Recognition of a helical surface on SufU by a minibinder

A surface that mixes exposed hydrocarbon with charges of both signs poses a chemical problem: a partner must cover the oily groups without stranding the charged ones away from water. The site on SufU, a bacterial zinc-dependent sulfurtransferase, was such a surface, with isoleucines and a phenylalanine lying among acidic and basic side chains.

Target sequence: MSGDELRDLYQDVIIDHGKRPRNFRKLEDATHTAEGFNPLCGDQLRIYIKLAGGVIEDIGFQGVGCAISQASASLMTLAVKGKKPEEALALFARVHTLLTEGPNARVVPAELGKLAVLSGVWEFPVRVKCATLAWHTLRSALEGSDAQVSTE

Starting minibinder, 85 residues: GLSALEQLEILKNESEAYVKKVDNGDPEASPEFRDETSKALIKEYKRLRKLVKNDPSKKVQSVFRRVRFIQYINGKNPEELFKDQ

Predicted starting complex, target first:
Amino acid sequence: MSGDELRDLYQDVIIDHGKRPRNFRKLEDATHTAEGFNPLCGDQLRIYIKLAGGVIEDIGFQGVGCAISQASASLMTLAVKGKKPEEALALFARVHTLLTEGPNARVVPAELGKLAVLSGVWEFPVRVKCATLAWHTLRSALEGSDAQVSTE
Amino acid sequence: GLSALEQLEILKNESEAYVKKVDNGDPEASPEFRDETSKALIKEYKRLRKLVKNDPSKKVQSVFRRVRFIQYINGKNPEELFKDQ
């Protein structure tokens, strides 16, 4: 698969997750919640986590925002469900490196599985903040903070 | 006249320039400019979608998909990109 074909595939997956976000719902039995806001795009997310038995047993999100923030939240919920909080935060660190260091990142996209599709935003570096919003909000929820998180 | 590929490349470049202008906070990107420009871009996208729908060229289809992504990340109501599918 050529580099152009791989980029096209990644961008189509981003579109799919923006159009049909997974886990787009409030959890009635959430144990941890947080809100995130990106002032550049006006993105606003709320994340709901059921932490039980030391793992993220269930996770959902609601909100409004650009296509990138919605797709990233959708992908994030799938990737962290079933994980321990420390595993989810380690995954965030690798995703953050991928997104902020770009093609020179020490983390190659293939090492992240399906999350590698988030590299499809590299050509629009201002949109990296949209892609990281859900992950910053996840960290805030897991740390028990009620403060609104900003990508500033 | 311009080929379908040439028309798509122009639309791609215009869509990229628009996204970057908005993202960088260009003062010329007023709300009125954004509304008018986004409408013009999606209108041209829909015209070219019909023109290239059955084009067998892999390059044409790749550039078309790239335009779609750029306009998707830029749109407030991105479902307009898919209404005729």

All structures and binding outcomes described here were predicted by a model rather than measured. Each variant was made from the best design so far, the incumbent, and compared with it. Mutations always refer to the binder.

1. I73T, in helix 3, came out level with the starting design in the prediction. The isoleucine had rested against target I68 and F124, with a backbone hydrogen bond to target R127. Threonine kept only the I68 contact, while binder R68 gained one with target I15. The smaller side chain was tolerated but not adopted.

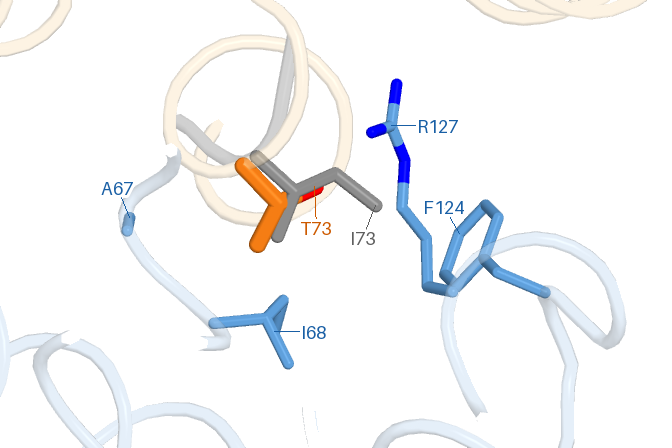
I73T, with the old side chain in gray, the new in orange, and target A67, I68, F124 and R127 in blue. In every panel, a dashed line is a polar contact in that particular model; the text counts only contacts that most of the models share.

2. I73L fell far behind in the prediction. The binder took a different pose, in which leucine merely grazed target R22. Isoleucine and threonine both branch at the beta carbon and leucine does not, so shape may have mattered more here than hydrophobicity.

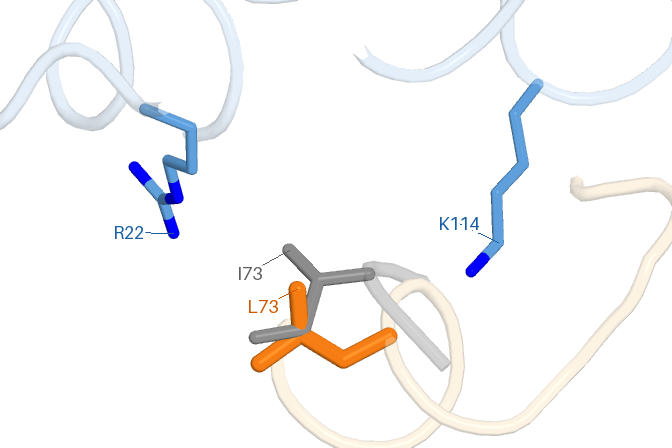
I73L near target R22 and K114, with the old binder overlaid on the new pose.

3. With F82Y, in helix 4, the variant came out behind. Phenylalanine had covered target I15 and K19, whereas tyrosine met target M1 and L6 in a different pose. The added hydroxyl was perhaps poorly accommodated in the original packing.

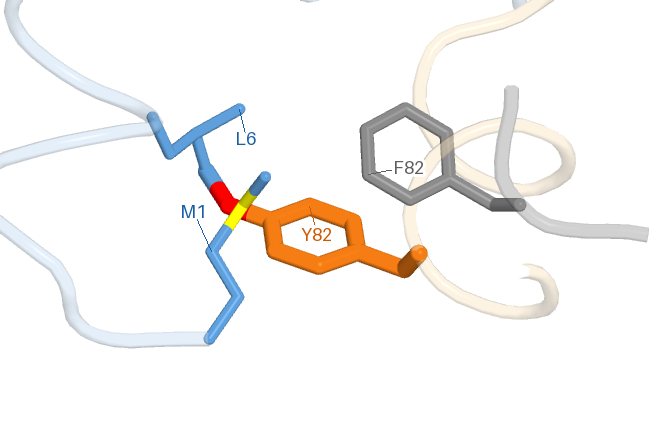
F82Y near target M1 and L6, with the old binder overlaid on the new pose.

4. The prediction put D23Y, in helix 1, far behind. Aspartate had lain against target V126 and R127, forming a salt bridge with the latter. Tyrosine touched both and reached target L40 and C41, but the bridge vanished, as did packing of binder V19 on target F124 and binder R65 on target D8. Its bulk probably disturbed the wider fit.

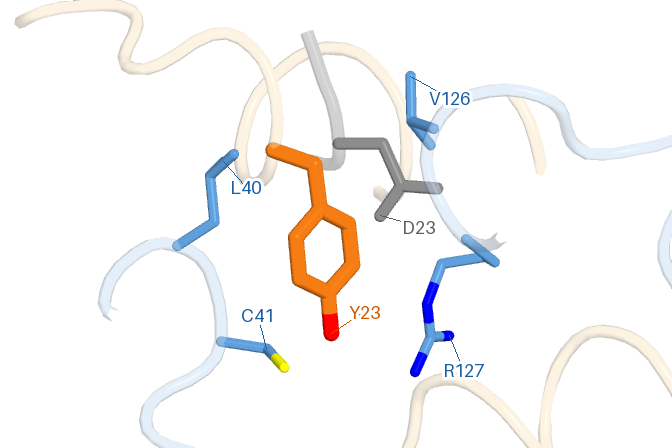
D23Y with target L40, C41, V126 and R127.

5. R66Y, in helix 3, finished about even and was not kept. Arginine had paired with target E123 while sitting near the like charge of target R7. Tyrosine lay against target R7 and Q11, and binder K20 took over the salt bridge, so gains and losses may have cancelled.

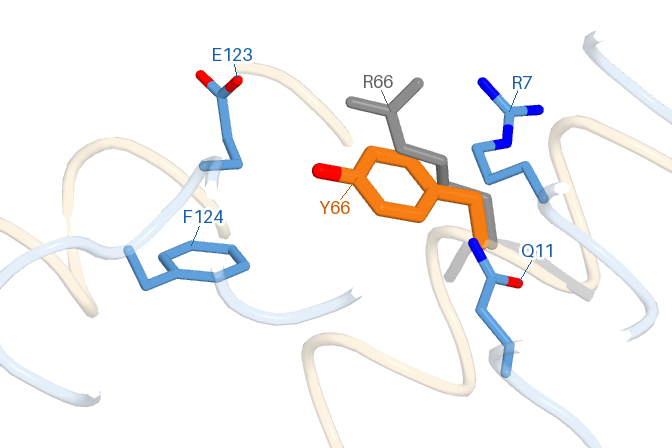
R66Y with target R7, Q11, E123 and F124.

6. Q71N, in helix 3, came out ahead in the prediction and became the incumbent. The mutation shortened an amide side chain by one methylene group. Neither residue made a steady contact with the target, so the contacts did not explain the gain.

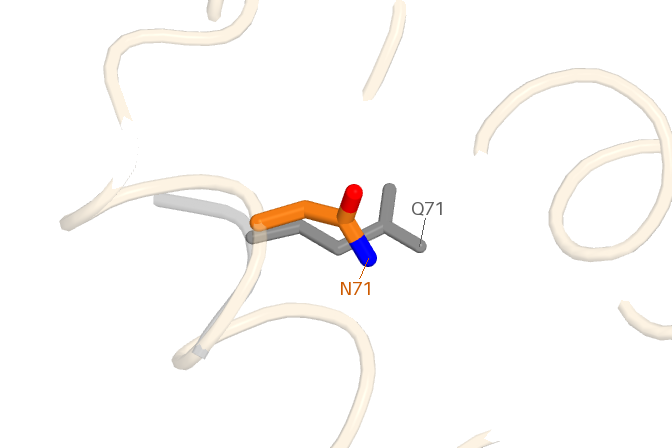
Q71N, with no target residue close enough to be drawn.

7. R66H drew level with the new incumbent, which stayed in place. In this background arginine had hydrogen-bonded to target Q11, still close to target R7. Histidine packed against R7 and hydrogen-bonded to target E123. As with tyrosine, a largely neutral ring seemed an adequate substitute.

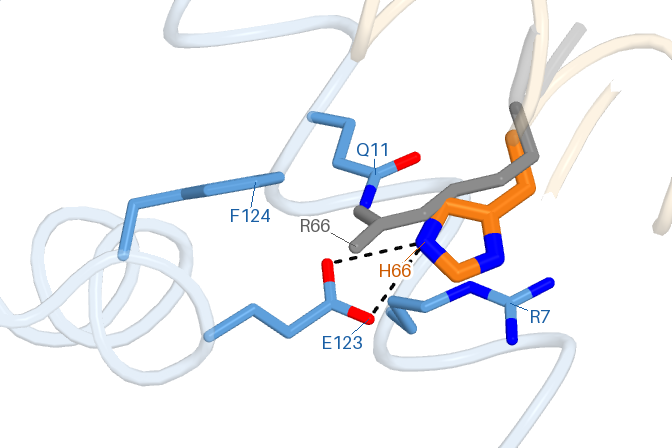
R66H with target R7, Q11, E123 and F124.

8. Together, D23S in helix 1 and S62G in helix 3 came out behind. Serine at 23 kept target V126 but lost target R127, and glycine gave up the hydrogen bond to target D8. Salt bridges from binder K59 to target D4 and binder R65 to target D12 also disappeared, although binder R68 picked up D12. The cost could not be assigned to either mutation alone.

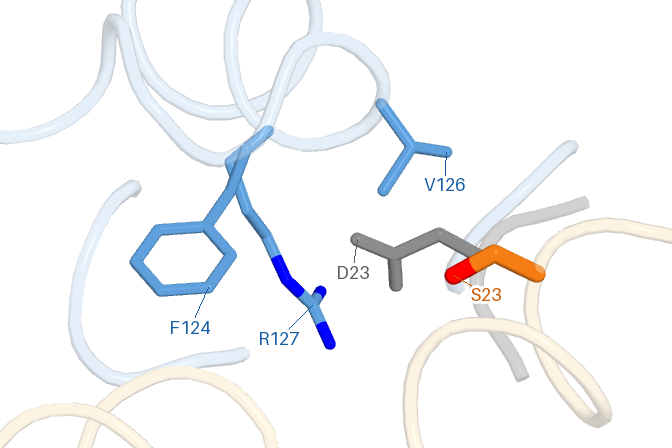
D23S with target F124, V126 and R127.

9. R66K trailed the incumbent in the prediction. Lysine only brushed target Q11, to which arginine had hydrogen-bonded, and binder K59 lost its pairing with target D4. Positive charge alone was evidently insufficient. The flat groups of arginine, histidine and tyrosine may have fitted this spot better than a flexible amine.

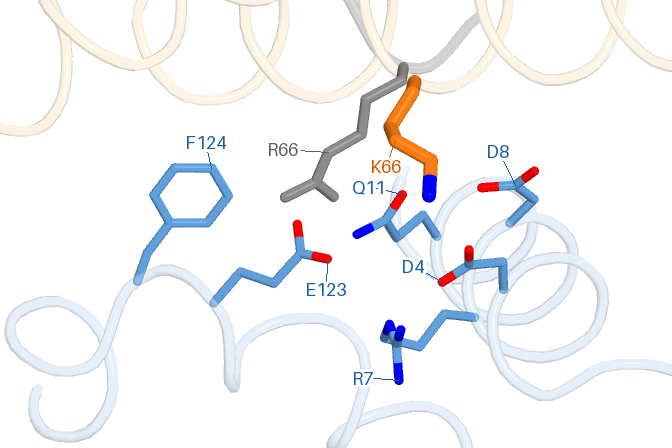
R66K with target D4, R7, D8, Q11, E123 and F124.

10. The helix 3 pair I70V and Y72T landed far behind. Binder I70 had made only glancing contact with target F124, whereas Y72 had spanned target I15, K19 and A67 and hydrogen-bonded to the K19 backbone. The variant could not be placed reliably on the target. Loss of the tyrosine was a plausible cause, but it was not tested alone.

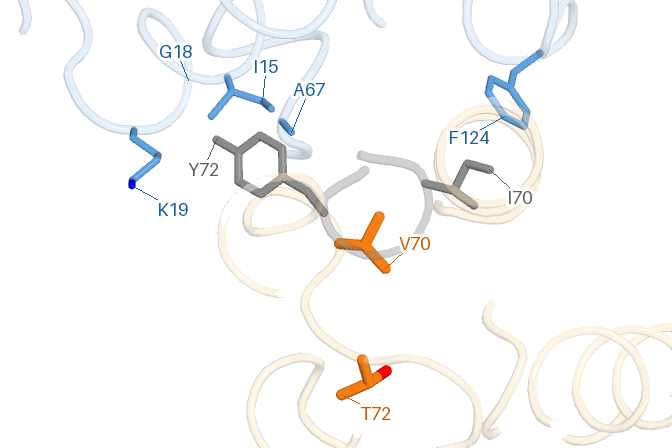
Y72T and I70V overlaid on the earlier pose, with target I15, G18, K19, A67 and F124.

11. Combining S62K with F69H, both in helix 3, left the variant far behind in the prediction. Lysine lost the serine's hydrogen bond to target D8 and found no steady partner. Phenylalanine had covered target Q11, I14 and I15; in a shifted pose, histidine left I14 and hydrogen-bonded to target Q11 and D12. The new polar contacts apparently did not repay the combined losses.

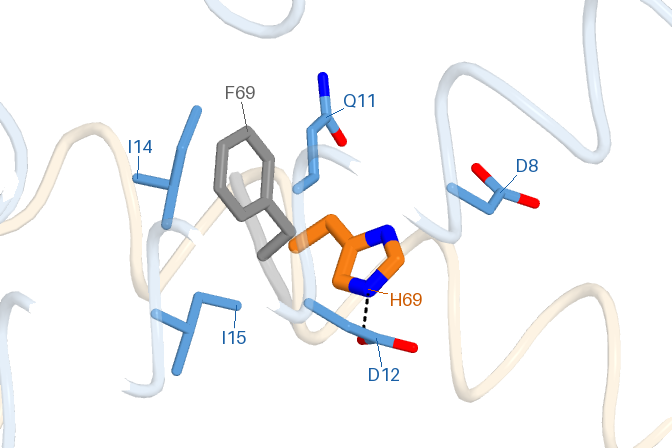
F69H with target D8, Q11, D12, I14 and I15.

12. K59E, a charge reversal in helix 3, came out behind. Lysine had formed a salt bridge with target D4, while glutamate made no lasting contact, and binder R66 lost its hydrogen bond to target Q11. A carboxylate was probably unwelcome opposite this acidic stretch of the target.

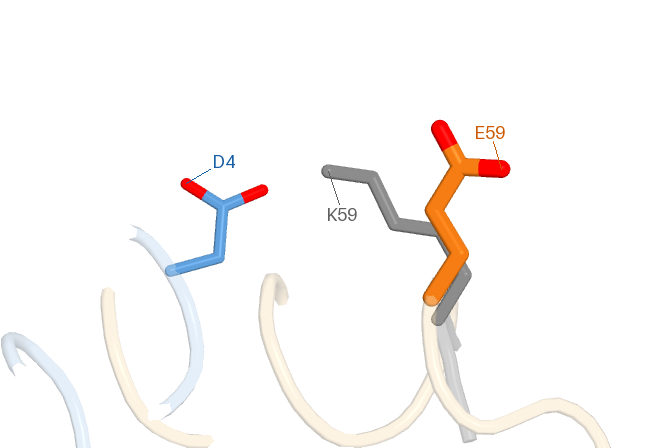
K59E with target D4.

13. The variant carrying D23N and F69Y finished far behind. Asparagine replaced the salt bridge to target R127 with a hydrogen bond, and tyrosine retained the ring's contacts with target Q11, I14 and I15. Binder K20 also left target F124. The lost charge or a hydroxyl near nonpolar surface could have been costly, but these modest contact changes did not account for so large a drop.

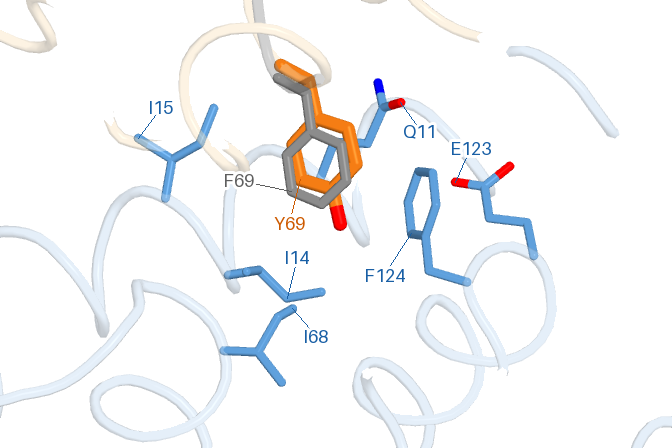
F69Y with target Q11, I14, I15, I68, E123 and F124.

14. S62N fell behind in the prediction. Asparagine scarcely reached target D8, the serine's hydrogen-bond partner, and binder K59 and R65 lost their salt bridges to target D4 and D12, respectively. This single mutation suggested that a small hydroxyl helped seat helix 3 against the target's row of aspartates.

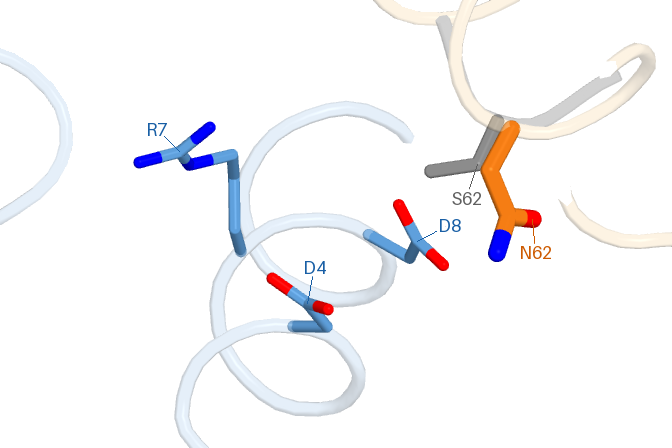
S62N with target D4, R7 and D8.

15. R65Q and R66V, neighbours in helix 3, together came out far behind. Binder R65 had leaned on target D8 and paired with D12, while R66 had hydrogen-bonded to target Q11. No dependable pose emerged for the variant. Removing both long cations probably spoiled the polar match, though their shares could not be separated.

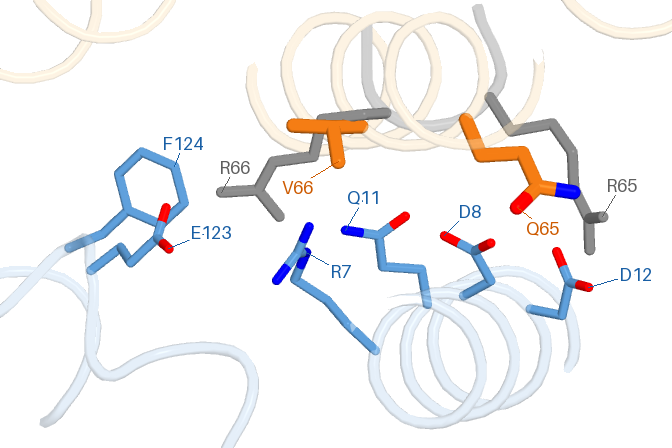
R66V and R65Q with target R7, D8, Q11, D12, E123 and F124.

16. The prediction placed R66Y with Y72I far behind. The pose shifted, and the new tyrosine at 66 met target F124. Isoleucine at 72 kept target I15 but lost K19, A67 and the backbone hydrogen bond. Since R66Y alone had been neutral, albeit before Q71N, the loss of Y72 was the likelier cause.

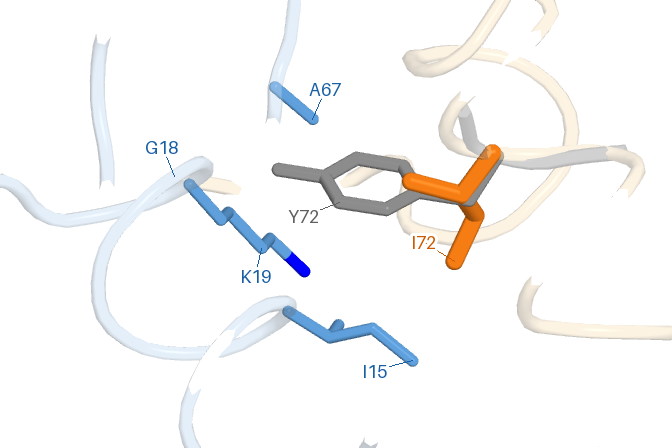
Y72I with target I15, G18, K19 and A67.

17. S38E in helix 2 and G75F in a loop came out ahead, and both joined Q71N in the incumbent. Neither position touched the target steadily, before or after. Elsewhere, binder R68 paired with target D12, binder F69 reached target F124, and binder N74 hydrogen-bonded to target R127. Binder K20, K59 and R66 lost contacts with target F124, D4 and Q11, respectively. One or both mutations may have acted indirectly through the binder's conformation.

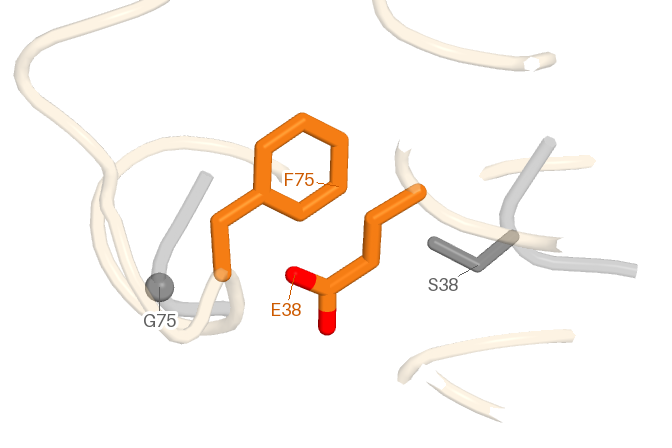
S38E and G75F, with no target residue close enough to be drawn.

18. Y45F, in helix 2, moved ahead in the prediction and was kept. Neither ring made steady target contact. Binder R66 regained its hydrogen bond to target Q11 and binder Y72 added target G18, while binder V19 left target F124 and binder D23 lost target R127, salt bridge included. Removing the hydroxyl may have adjusted the binder's internal packing, but the contacts gave no direct explanation.

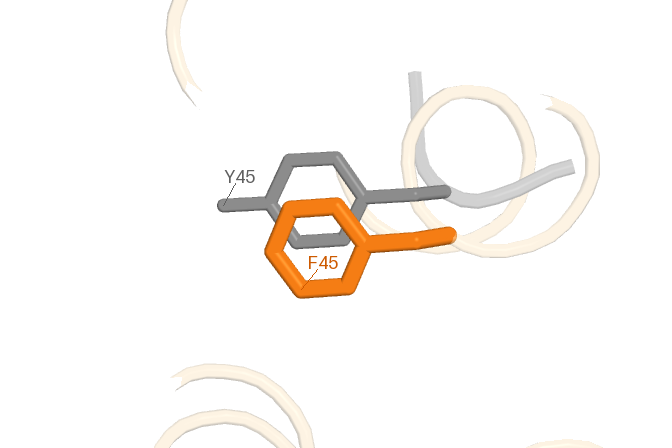
Y45F, with no target residue close enough to be drawn.

The best design overall carried S38E, Y45F, Q71N and G75F. It came out far ahead of the start in the prediction, with a confidently modelled interface.

Final sequence: GLSALEQLEILKNESEAYVKKVDNGDPEASPEFRDETEKALIKEFKRLRKLVKNDPSKKVQSVFRRVRFINYINFKNPEELFKDQ

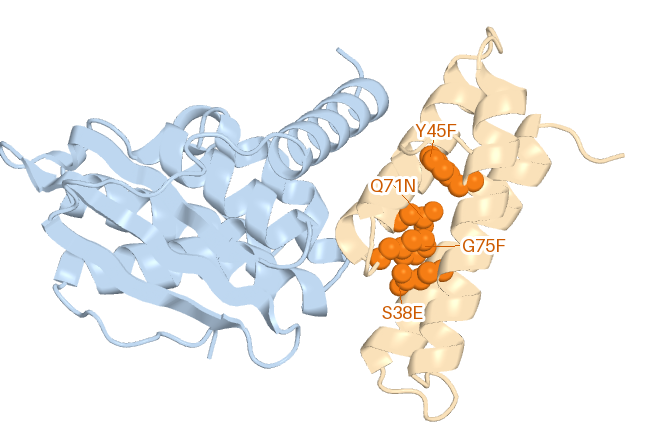
The whole final complex, with the target in pale blue, the binder in pale orange, and side chains that differ from the start as orange spheres.

The predictions favored a binder whose helix 3 presented a nonpolar centre: F69 over target Q11 and I14, Y72 across target I15, G18, K19 and A67 with a backbone hydrogen bond, and a beta-branched residue at 73 against target I68. From helix 4, F82 added cover for target I15 and K19. On the polar flank they favored a small hydroxyl at binder 62 for target D8, arginines at 65 and 68 for target D12, and arginine, histidine or tyrosine at 66 beside target R7.

They disfavored leucine at binder 73, tyrosine at 23 or 82, lysine at 66, asparagine at 62 and glutamate at 59, along with every paired mutation that replaced F69 or Y72. Salt bridges to target D4 and R127 were dispensable, since the best design lacked both. Above all, the predictions favored keeping the contacting side chains and varying the residues around them, as every gain came from positions without steady target contact.